# Shaping a minibinder against a SEL1-like repeat protein

The target is a SEL1-like repeat protein from Arsenophonus nasoniae.

Target sequence: MLKAIDYYDKAYRIGGNKIFAAIDSLFVIYFYGKRGVQQDLNKAKHYIEIAAKNGSQKHQHFLTNWDTHVFLLKTQQGSDKCLEKNRDDPKWVNKCIQRSEKEIAEYIEKNKATQSEKWQENSYQDLSD

Starting binder: MQDINKVEFKVIKSEGNEITVEFELDGKTYIAELTVEGDDESIVEVFYNGKEVYPWDFFSDPIAFHILLLRLKKTAYNFLYMQ

Computed backbone of the complex, before any changes:
């Protein structure tokens, strides 16, 4: 994995903005913390920002929804930890999943209300609720 | 998009703690590879035509995709640890 990171980073630097595939690969490595690489959301966001500045609407759209993507990632990681801790107890498998589903449902309800108030351009604090 | 709570999962392969699940969504056939008791890596990987699919490449609604991932995990754990 570290050798692949070095290849992608060199290709990005040499190829400029035509290397969006390399940016996506680097993003995935840091966003999920792929084998051998520690998760680093700041680095992951940095690569998305580079692609967005170079005209990629896909990455601009992702960046606009960054907080939602981070929330969903952390919710998945929470379900993984719950499942691993309780893997020998079938009752807890359902409880682990239901907990994460409830977190997502609460997030949706909270953001639906905020969106209807049209707060988004001024209110990062509202997204943190 | 098709209601993800109604997507049906078919376990097509099971070997040790690894399970392969097939499902259809919006007319496309996907393969999910799940490793139960995985380490720090994602325990669910979804593929279309052999290429891994992520929330931002696959759906305009990443929330729906993550709910699908939770249901896949539930299916895999129930398959391996429940009768």
């Amino acid at each position: 994995m570290l050798k692949a990171i070095d290849y992608y980073d060199k290709a990005y630097r040499i190829g400029g903005n035509k290397i969006f595939a390399a940016i996506d690969s680097l993003f995935v490595i840091y966003f999920y913390g792929k084998r051998g690489v520690q998760q680093d959301l700041n680095k992951a966001k940095h690569y998305i920002e580079i692609a967005a500045k170079n005209g990629s609407q896909k990455h601009q759209h992702f960046l606009t929804n960054w907080d939602t993507h981070v929330f969903l990632l952390k919710t998945q990681q929470g379900s993984d930890k719950c499942l691993e801790k309780n893997r020998d107890d079938p009752k807890w498998v359902n409880k682990c999943i239901q907990r994460s589903e409830k977190e997502i449902a609460e997030y949706i309800e909270k953001n639906k209300a905020t969106q209807s108030e049209k707060w988004q351009e001024n209110s990062y604090q509202d997204l943190s609720d | 998009m098709q209601d993800i709570n109604k997507v049906e999962f078919k376990v097509i392969k099971s070997e040790g703690n690894e399970i392969t699940v097939e499902f259809e969504l919006d007319g496309k056939t996907y393969i999910a590879e799940l490793t139960v008791e995985g380490d720090d890596e994602s325990i669910v990987e979804v593929f279309y035509n052999g290429k891994e699919v992520y929330p931002w490449d696959f759906f305009s609604d990443p929330i729906a995709f993550h709910i699908l991932l939770l249901r896949l995990k539930k299916t895999a754990y129930n398959f391996l640890y429940m009768q």

All structures and binding outcomes here are computed, not measured.

## The binder's loops and mid-helix

Do the loop mutations D40G and E52D undermine what the starting design does well? Prediction: yes, they weaken binding. Position 40 has no steady target contact with either residue, and the shorter D52 loses a faint touch on target K34. Binder P62 and L69 also slip off target L72 and Q76, respectively, which the local changes do not readily explain. The start remains the working design.

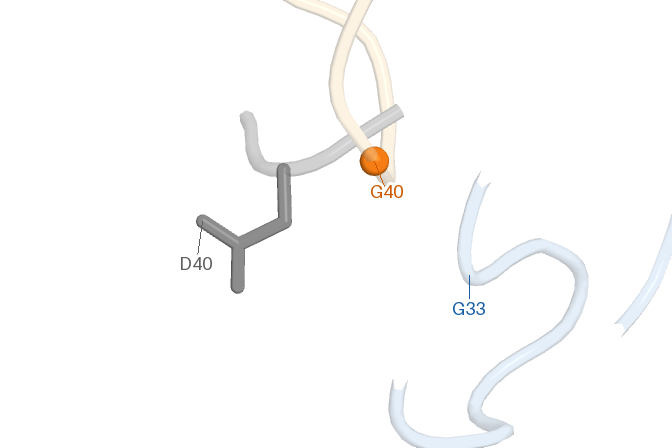
D40G near target G33, with the old side chain in gray, the new in orange and target residues in blue. Only one of the repeated predictions is pictured each time, with dashes for its possible hydrogen bonds; a bond that most other predictions lack is treated as absent in the text.

Does L70Q, in the helix, make this a better binder? Prediction: no, a far worse one. Leucine nestles against target Q76, I97, S100 and E101. Glutamine offers only a hydrogen bond to S100, and the pose shifts. One polar bond seems a poor substitute for a nonpolar side chain that fits this patch.

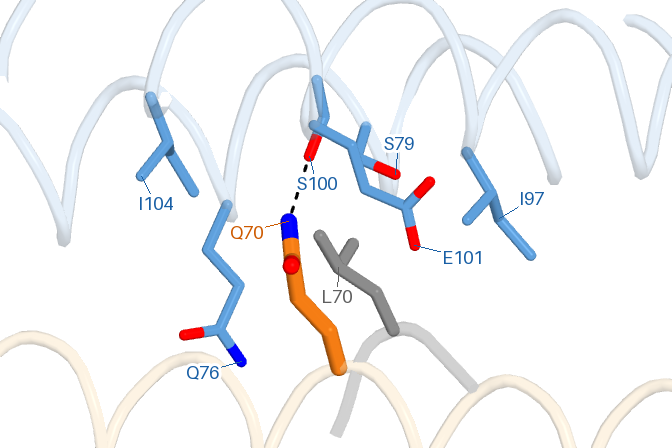
L70Q among target Q76, S79, I97, S100, E101 and I104.

Do the helix mutations H66T and K73H reduce affinity? Prediction: yes, they do. Binder H66 hydrogen-bonds to target Q76, whereas threonine only rests on target L72. Binder K73 hydrogen-bonds to target Q76 and S79, forms a salt bridge with D80 and lies against L83; histidine manages just a hydrogen bond to D80. The pose moves, and either shorter side chain could be responsible.

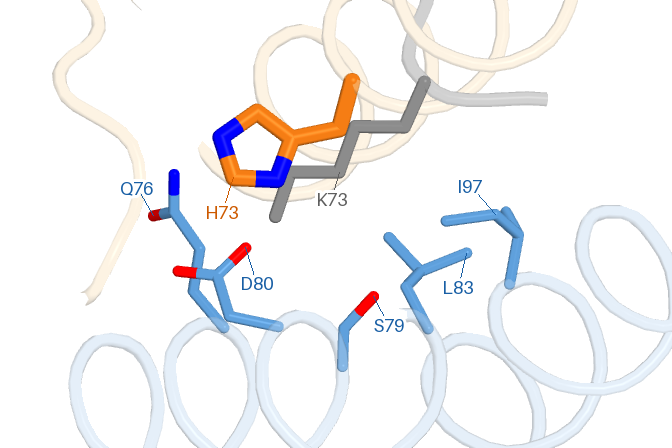
K73H beside target Q76, S79, D80, L83 and I97.

True or false: H66W alone would cost some binding. Prediction: true, binding is lost. Tryptophan reaches more of the target, including F31, Y32 and L73, and hydrogen-bonds to its H69. But the binder shifts, and both position 66 and binder K73 lose their hydrogen bonds to target Q76. Those bonds appear to matter more than added bulk.

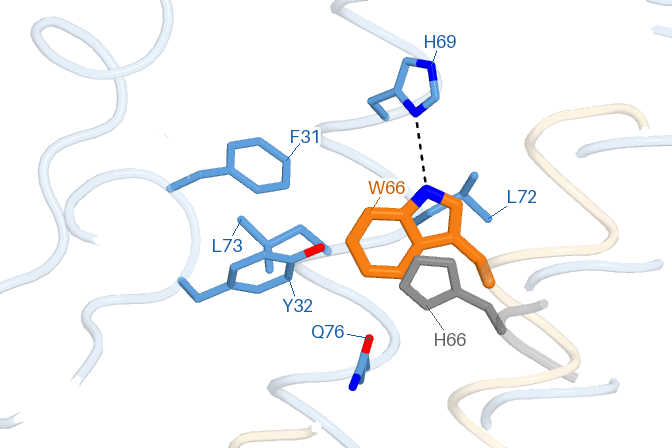
H66W with target F31, Y32, H69, L72, L73 and Q76.

What's the effect of K73R on binding? Prediction: negative, and strongly so. Arginine keeps the salt bridge to target D80 but drops the hydrogen bonds to Q76 and S79, and the pose shifts. Charge alone is apparently insufficient: lysine's compact tip may fit among these partners as arginine's broad, flat one cannot.

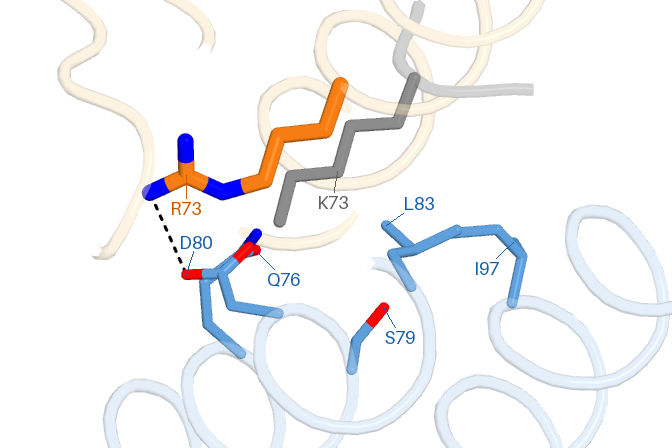
K73R beside target Q76, S79, D80, L83 and I97.

Does K74R, one step along the helix, undermine the working design? Prediction: no, it builds on it. Lysine simply lies against target I97. Arginine keeps that contact and adds a hydrogen bond to target N94 and a salt bridge with E101, while binder Y81 gains contacts with target R87, P90 and V93. Longer reach probably helps here. This mutant becomes the working design.

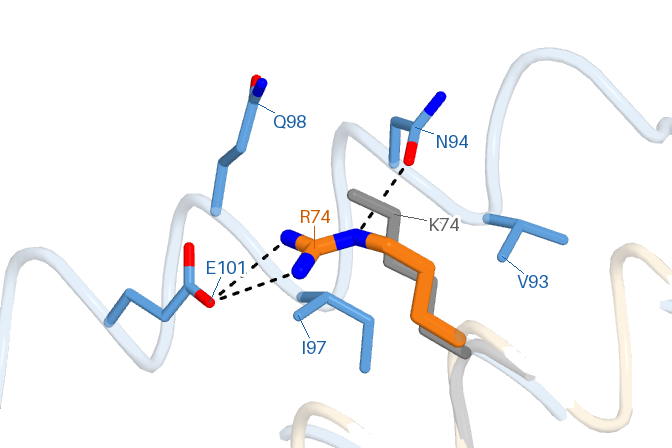
K74R with target V93, N94, I97, Q98 and E101.

## The helix and the loop leading into it

Does the loop mutation P55R make a better binder? Prediction: no, a much worse one. Both residues merely graze target Y32, but the pose shifts, binder W56 leaves Y32, and binder H66 loses a hydrogen bond to target Q76. Proline's rigid ring may be holding the loop in shape.

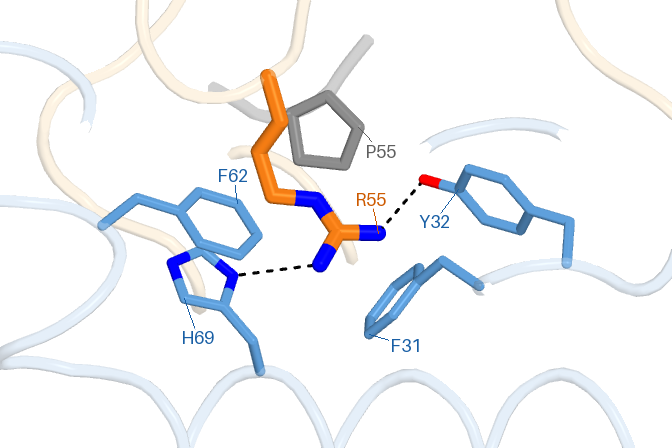
P55R near target F31, Y32, F62 and H69.

Do P62A, L69V and N78H, spread along the helix, reduce affinity? Prediction: yes, they lower it. Alanine largely gives up proline's packing on target H69 and L72. Valine still meets target Q76, and histidine turns a faint contact into packing on target P90 and a hydrogen bond to N94. The binder shifts, pulling its Y54 and W56 off target Y32. No single mutation can be blamed.

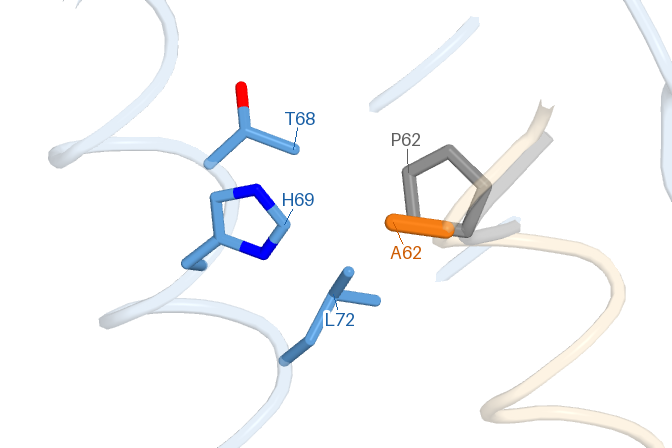
P62A opposite target T68, H69 and L72.

True or false: L70I and R74V together would cost binding. Prediction: true, a great deal of it. Isoleucine holds none of leucine's contacts steadily, and valine keeps target I97 but loses the bonds to N94 and E101. The pose shifts too. Both new residues branch close to the backbone, which may suit this helix poorly.

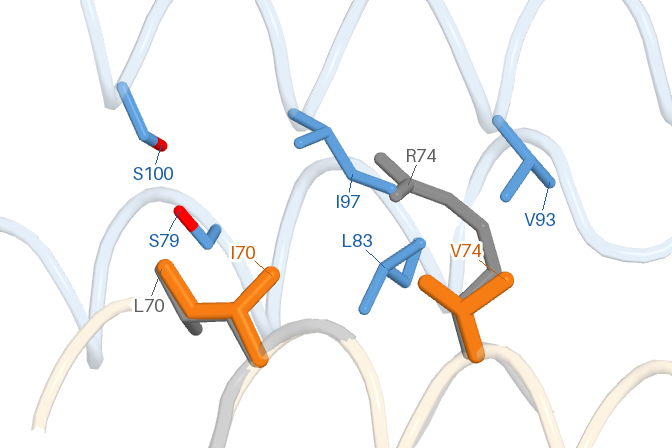
L70I and R74V with target S79, L83, V93, I97 and S100, the old binder overlaid on the new pose.

What's the effect of F59P and S60E in the loop, plus P62F early in the helix? Prediction: positive. Neither original loop residue has a steady target contact. Now P59 rests on target H61 with a backbone hydrogen bond, and E60 brushes target H61 and K118. Phenylalanine extends position 62's packing from target H69 and L72 to N65 and T68. The broader coverage plausibly helps, though the credit cannot be divided. All three mutations are carried forward.

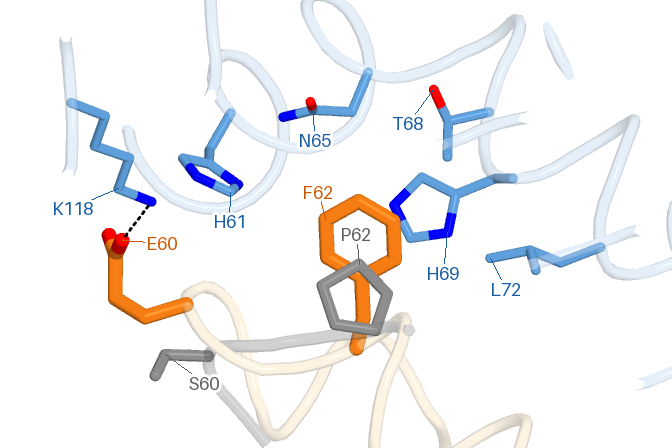
P62F and S60E with target H61, N65, T68, H69, L72 and K118.

## Around the rim of the interface

Do E37N in a loop and R71Y in the helix undermine the working design? Prediction: no, the mutant keeps pace. Position 37 grazes target R87 either way. Tyrosine replaces arginine's salt bridge to target E101 with a hydrogen bond and packing on I97 and E101, seemingly an even trade. Neither mutation is kept.

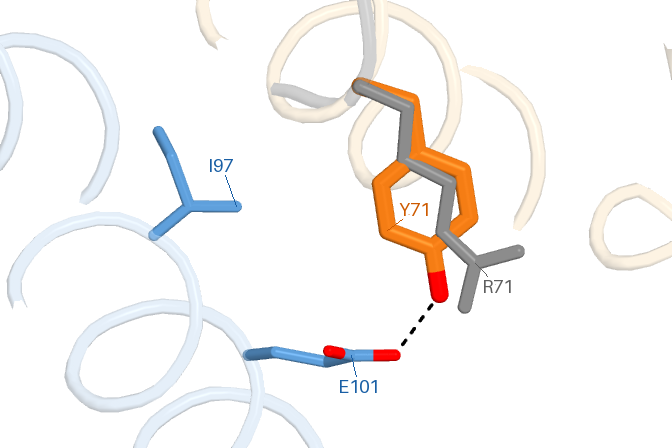
R71Y beside target I97 and E101.

Does E60H make a better binder? Prediction: no, it's about the same. Glutamate only skims target H61 and K118, while histidine leans on target N122 and hydrogen-bonds to it. The new contact brings no evident benefit, suggesting a tolerant loop position. E60 stays.

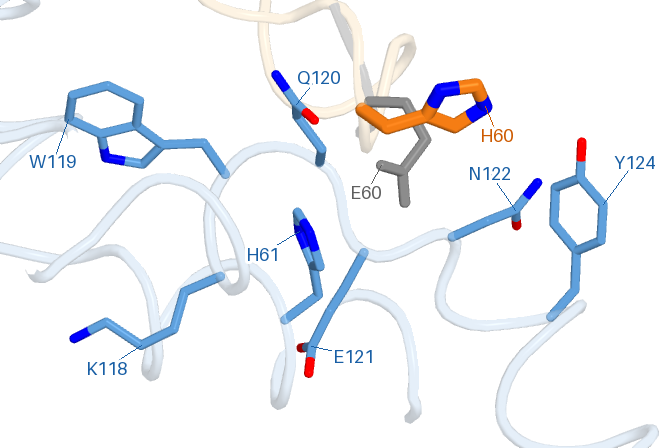
E60H near target H61, K118, W119 and N122.

Do N78L and Y81L, toward the binder's C-terminus, reduce affinity? Prediction: no, they raise it. Asparagine hardly reaches target V93 and N94, whereas leucine packs against P90 and V93. At 81, tyrosine's contact with target W92 gives way to leucine's with R87, D88 and P90. Binder E37 and Y77 also engage target R87. Covering the nonpolar surface around P90 is a likely benefit, and the pair joins the working design.

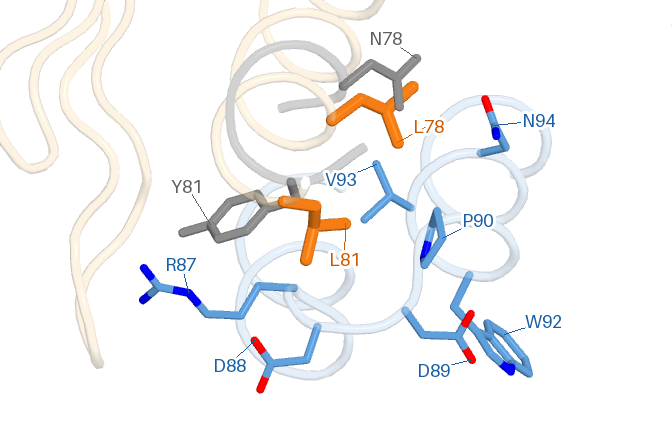
N78L and Y81L with target R87, D88, P90, W92, V93 and N94.

True or false: E37Q and D39Y in a loop, with L69M in the helix, would cost binding. Prediction: false; binding is retained. Position 37 loses a backbone hydrogen bond to target R87, while tyrosine removes a negative charge near target E84. Methionine, like leucine, only brushes target Q76. The changes may be minor or may cancel, and none is adopted.

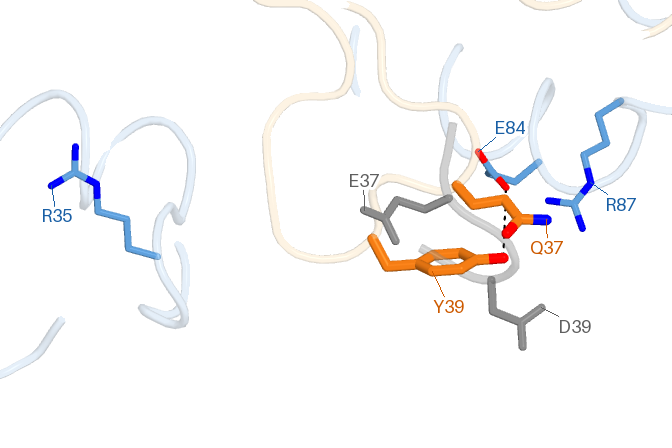
E37Q and D39Y near target R35, E84 and R87.

What's the effect of the loop mutations G38A, D39E and D57E? Prediction: neutral. Alanine skims target E84 and R87 as glycine does. Position 39 stays acidic but now scarcely meets E84, and position 57 loses a slight touch on target K58. These contacts seem too marginal to matter, and the working design stands.

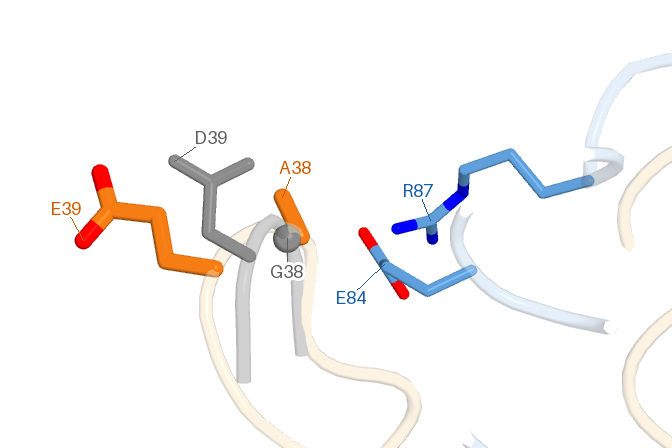
G38A and D39E near target E84 and R87.

## The helix face and a neighboring loop

Do D39N in the loop, with F62Y and L70I in the helix, undermine the working design? Prediction: yes, severely. Asparagine removes the like charge near target E84, and tyrosine keeps phenylalanine's contacts while adding target H61 and a hydrogen bond to N65. Isoleucine, however, loses target Q76 and E101, and binder H66 and K73 lose hydrogen bonds to Q76. L70I is the natural suspect, having now appeared in two much weaker mutants, but neither isolates it.

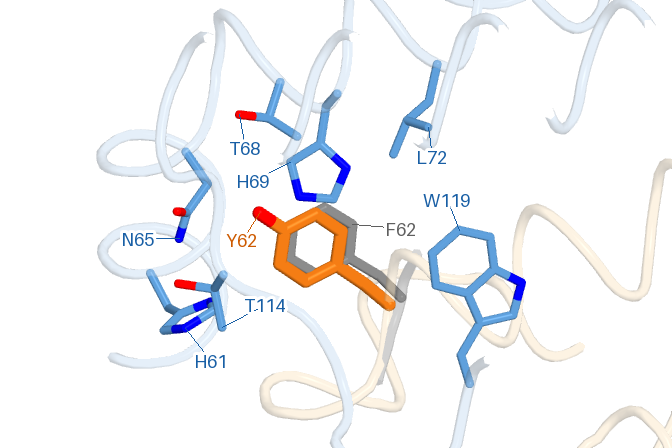
F62Y with target H61, N65, T68, H69, L72 and W119.

Does the loop mutation E41N make a better binder? Prediction: no, it's no different. Glutamate sits against the similarly charged target D80, while neutral asparagine just grazes target Y32, G33 and D80. Binder E37 also loses its hydrogen bond to target R87. Any relief from repulsion seems small or offset, so E41 remains.

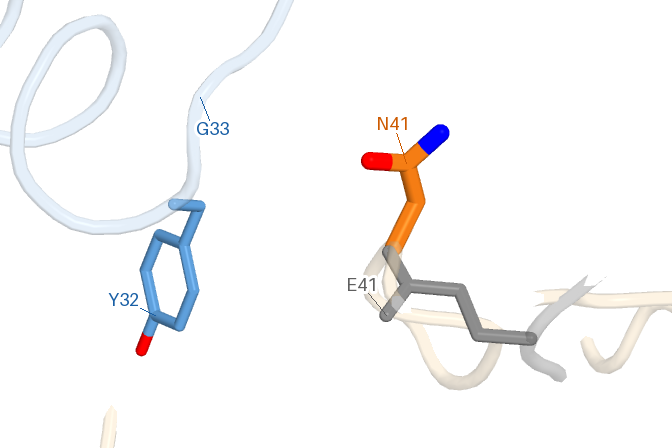
E41N near target Y32 and G33, the old binder overlaid on the new pose.

Do the helix mutations H66K and R74N reduce affinity? Prediction: yes, sharply. The binder takes a different pose. Lysine abandons histidine's contacts with target L72 and Q76 for Y12 and H69. Asparagine keeps target I97 and hydrogen-bonds to E101, but loses arginine's packing on N94. Losing the hold on Q76 would fit the other position 66 mutants, though R74N may contribute.

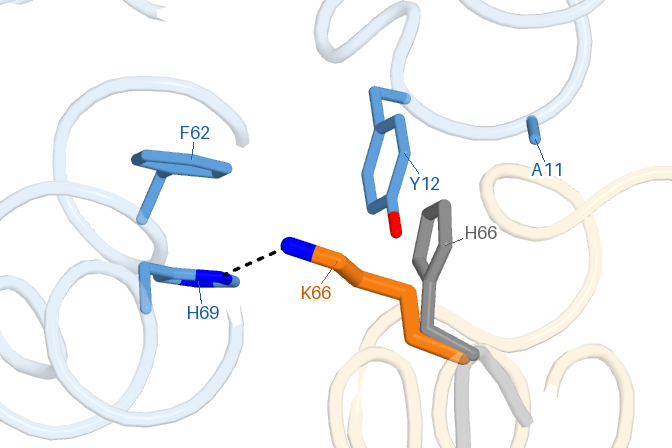
H66K with target A11, Y12, F62 and H69, the old binder overlaid on the new pose.

## What this target wants

The best design carries F59P, S60E, P62F, K74R, N78L and Y81L. It is predicted to bind far better than the start, with a confidently modelled interface.

Final binder: MQDINKVEFKVIKSEGNEITVEFELDGKTYIAELTVEGDDESIVEVFYNGKEVYPWDFPEDFIAFHILLLRLKRTAYLFLLMQ

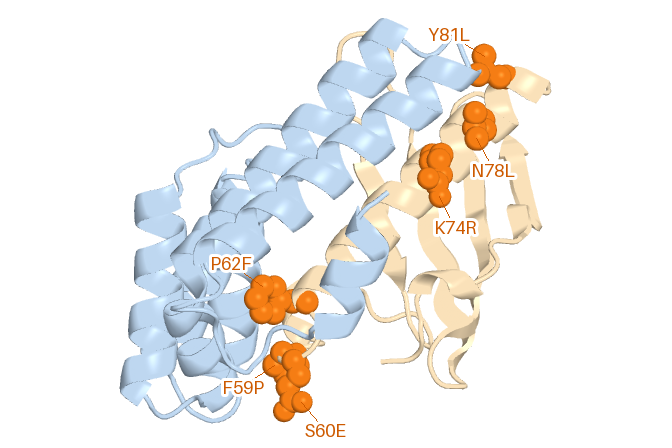
The final complex, with the target in pale blue, the binder in pale orange and mutated side chains as orange spheres.

The predictions favor a helix centered on target Q76. The binder needs histidine at 66 to hydrogen-bond to it, leucine at 70 to pack between it and target I97, S100 and E101, and lysine at 73 to link it with target S79 and D80. At 74, arginine does better than lysine, lying along target N94 and I97.

Toward the helix ends, the models favor nonpolar coverage, though these mutations were tested only in groups: binder F62 over target N65, T68, H69 and L72, and binder L78 and L81 around target P90, next to binder Y77. In the loop before the helix, binder Y54 and W56 cover the patch around target V28 and Y32, and proline is preferred to arginine at 55.

Binder positions 37 to 39, 41, 57, 60, 69 and 71 look more forgiving, and removing like charges at the rim brings no predicted gain. The changes to avoid are glutamine or probably isoleucine at 70, tryptophan at 66, arginine at 73, and anything else that loosens the hydrogen bonds to target Q76, even if it adds contacts elsewhere.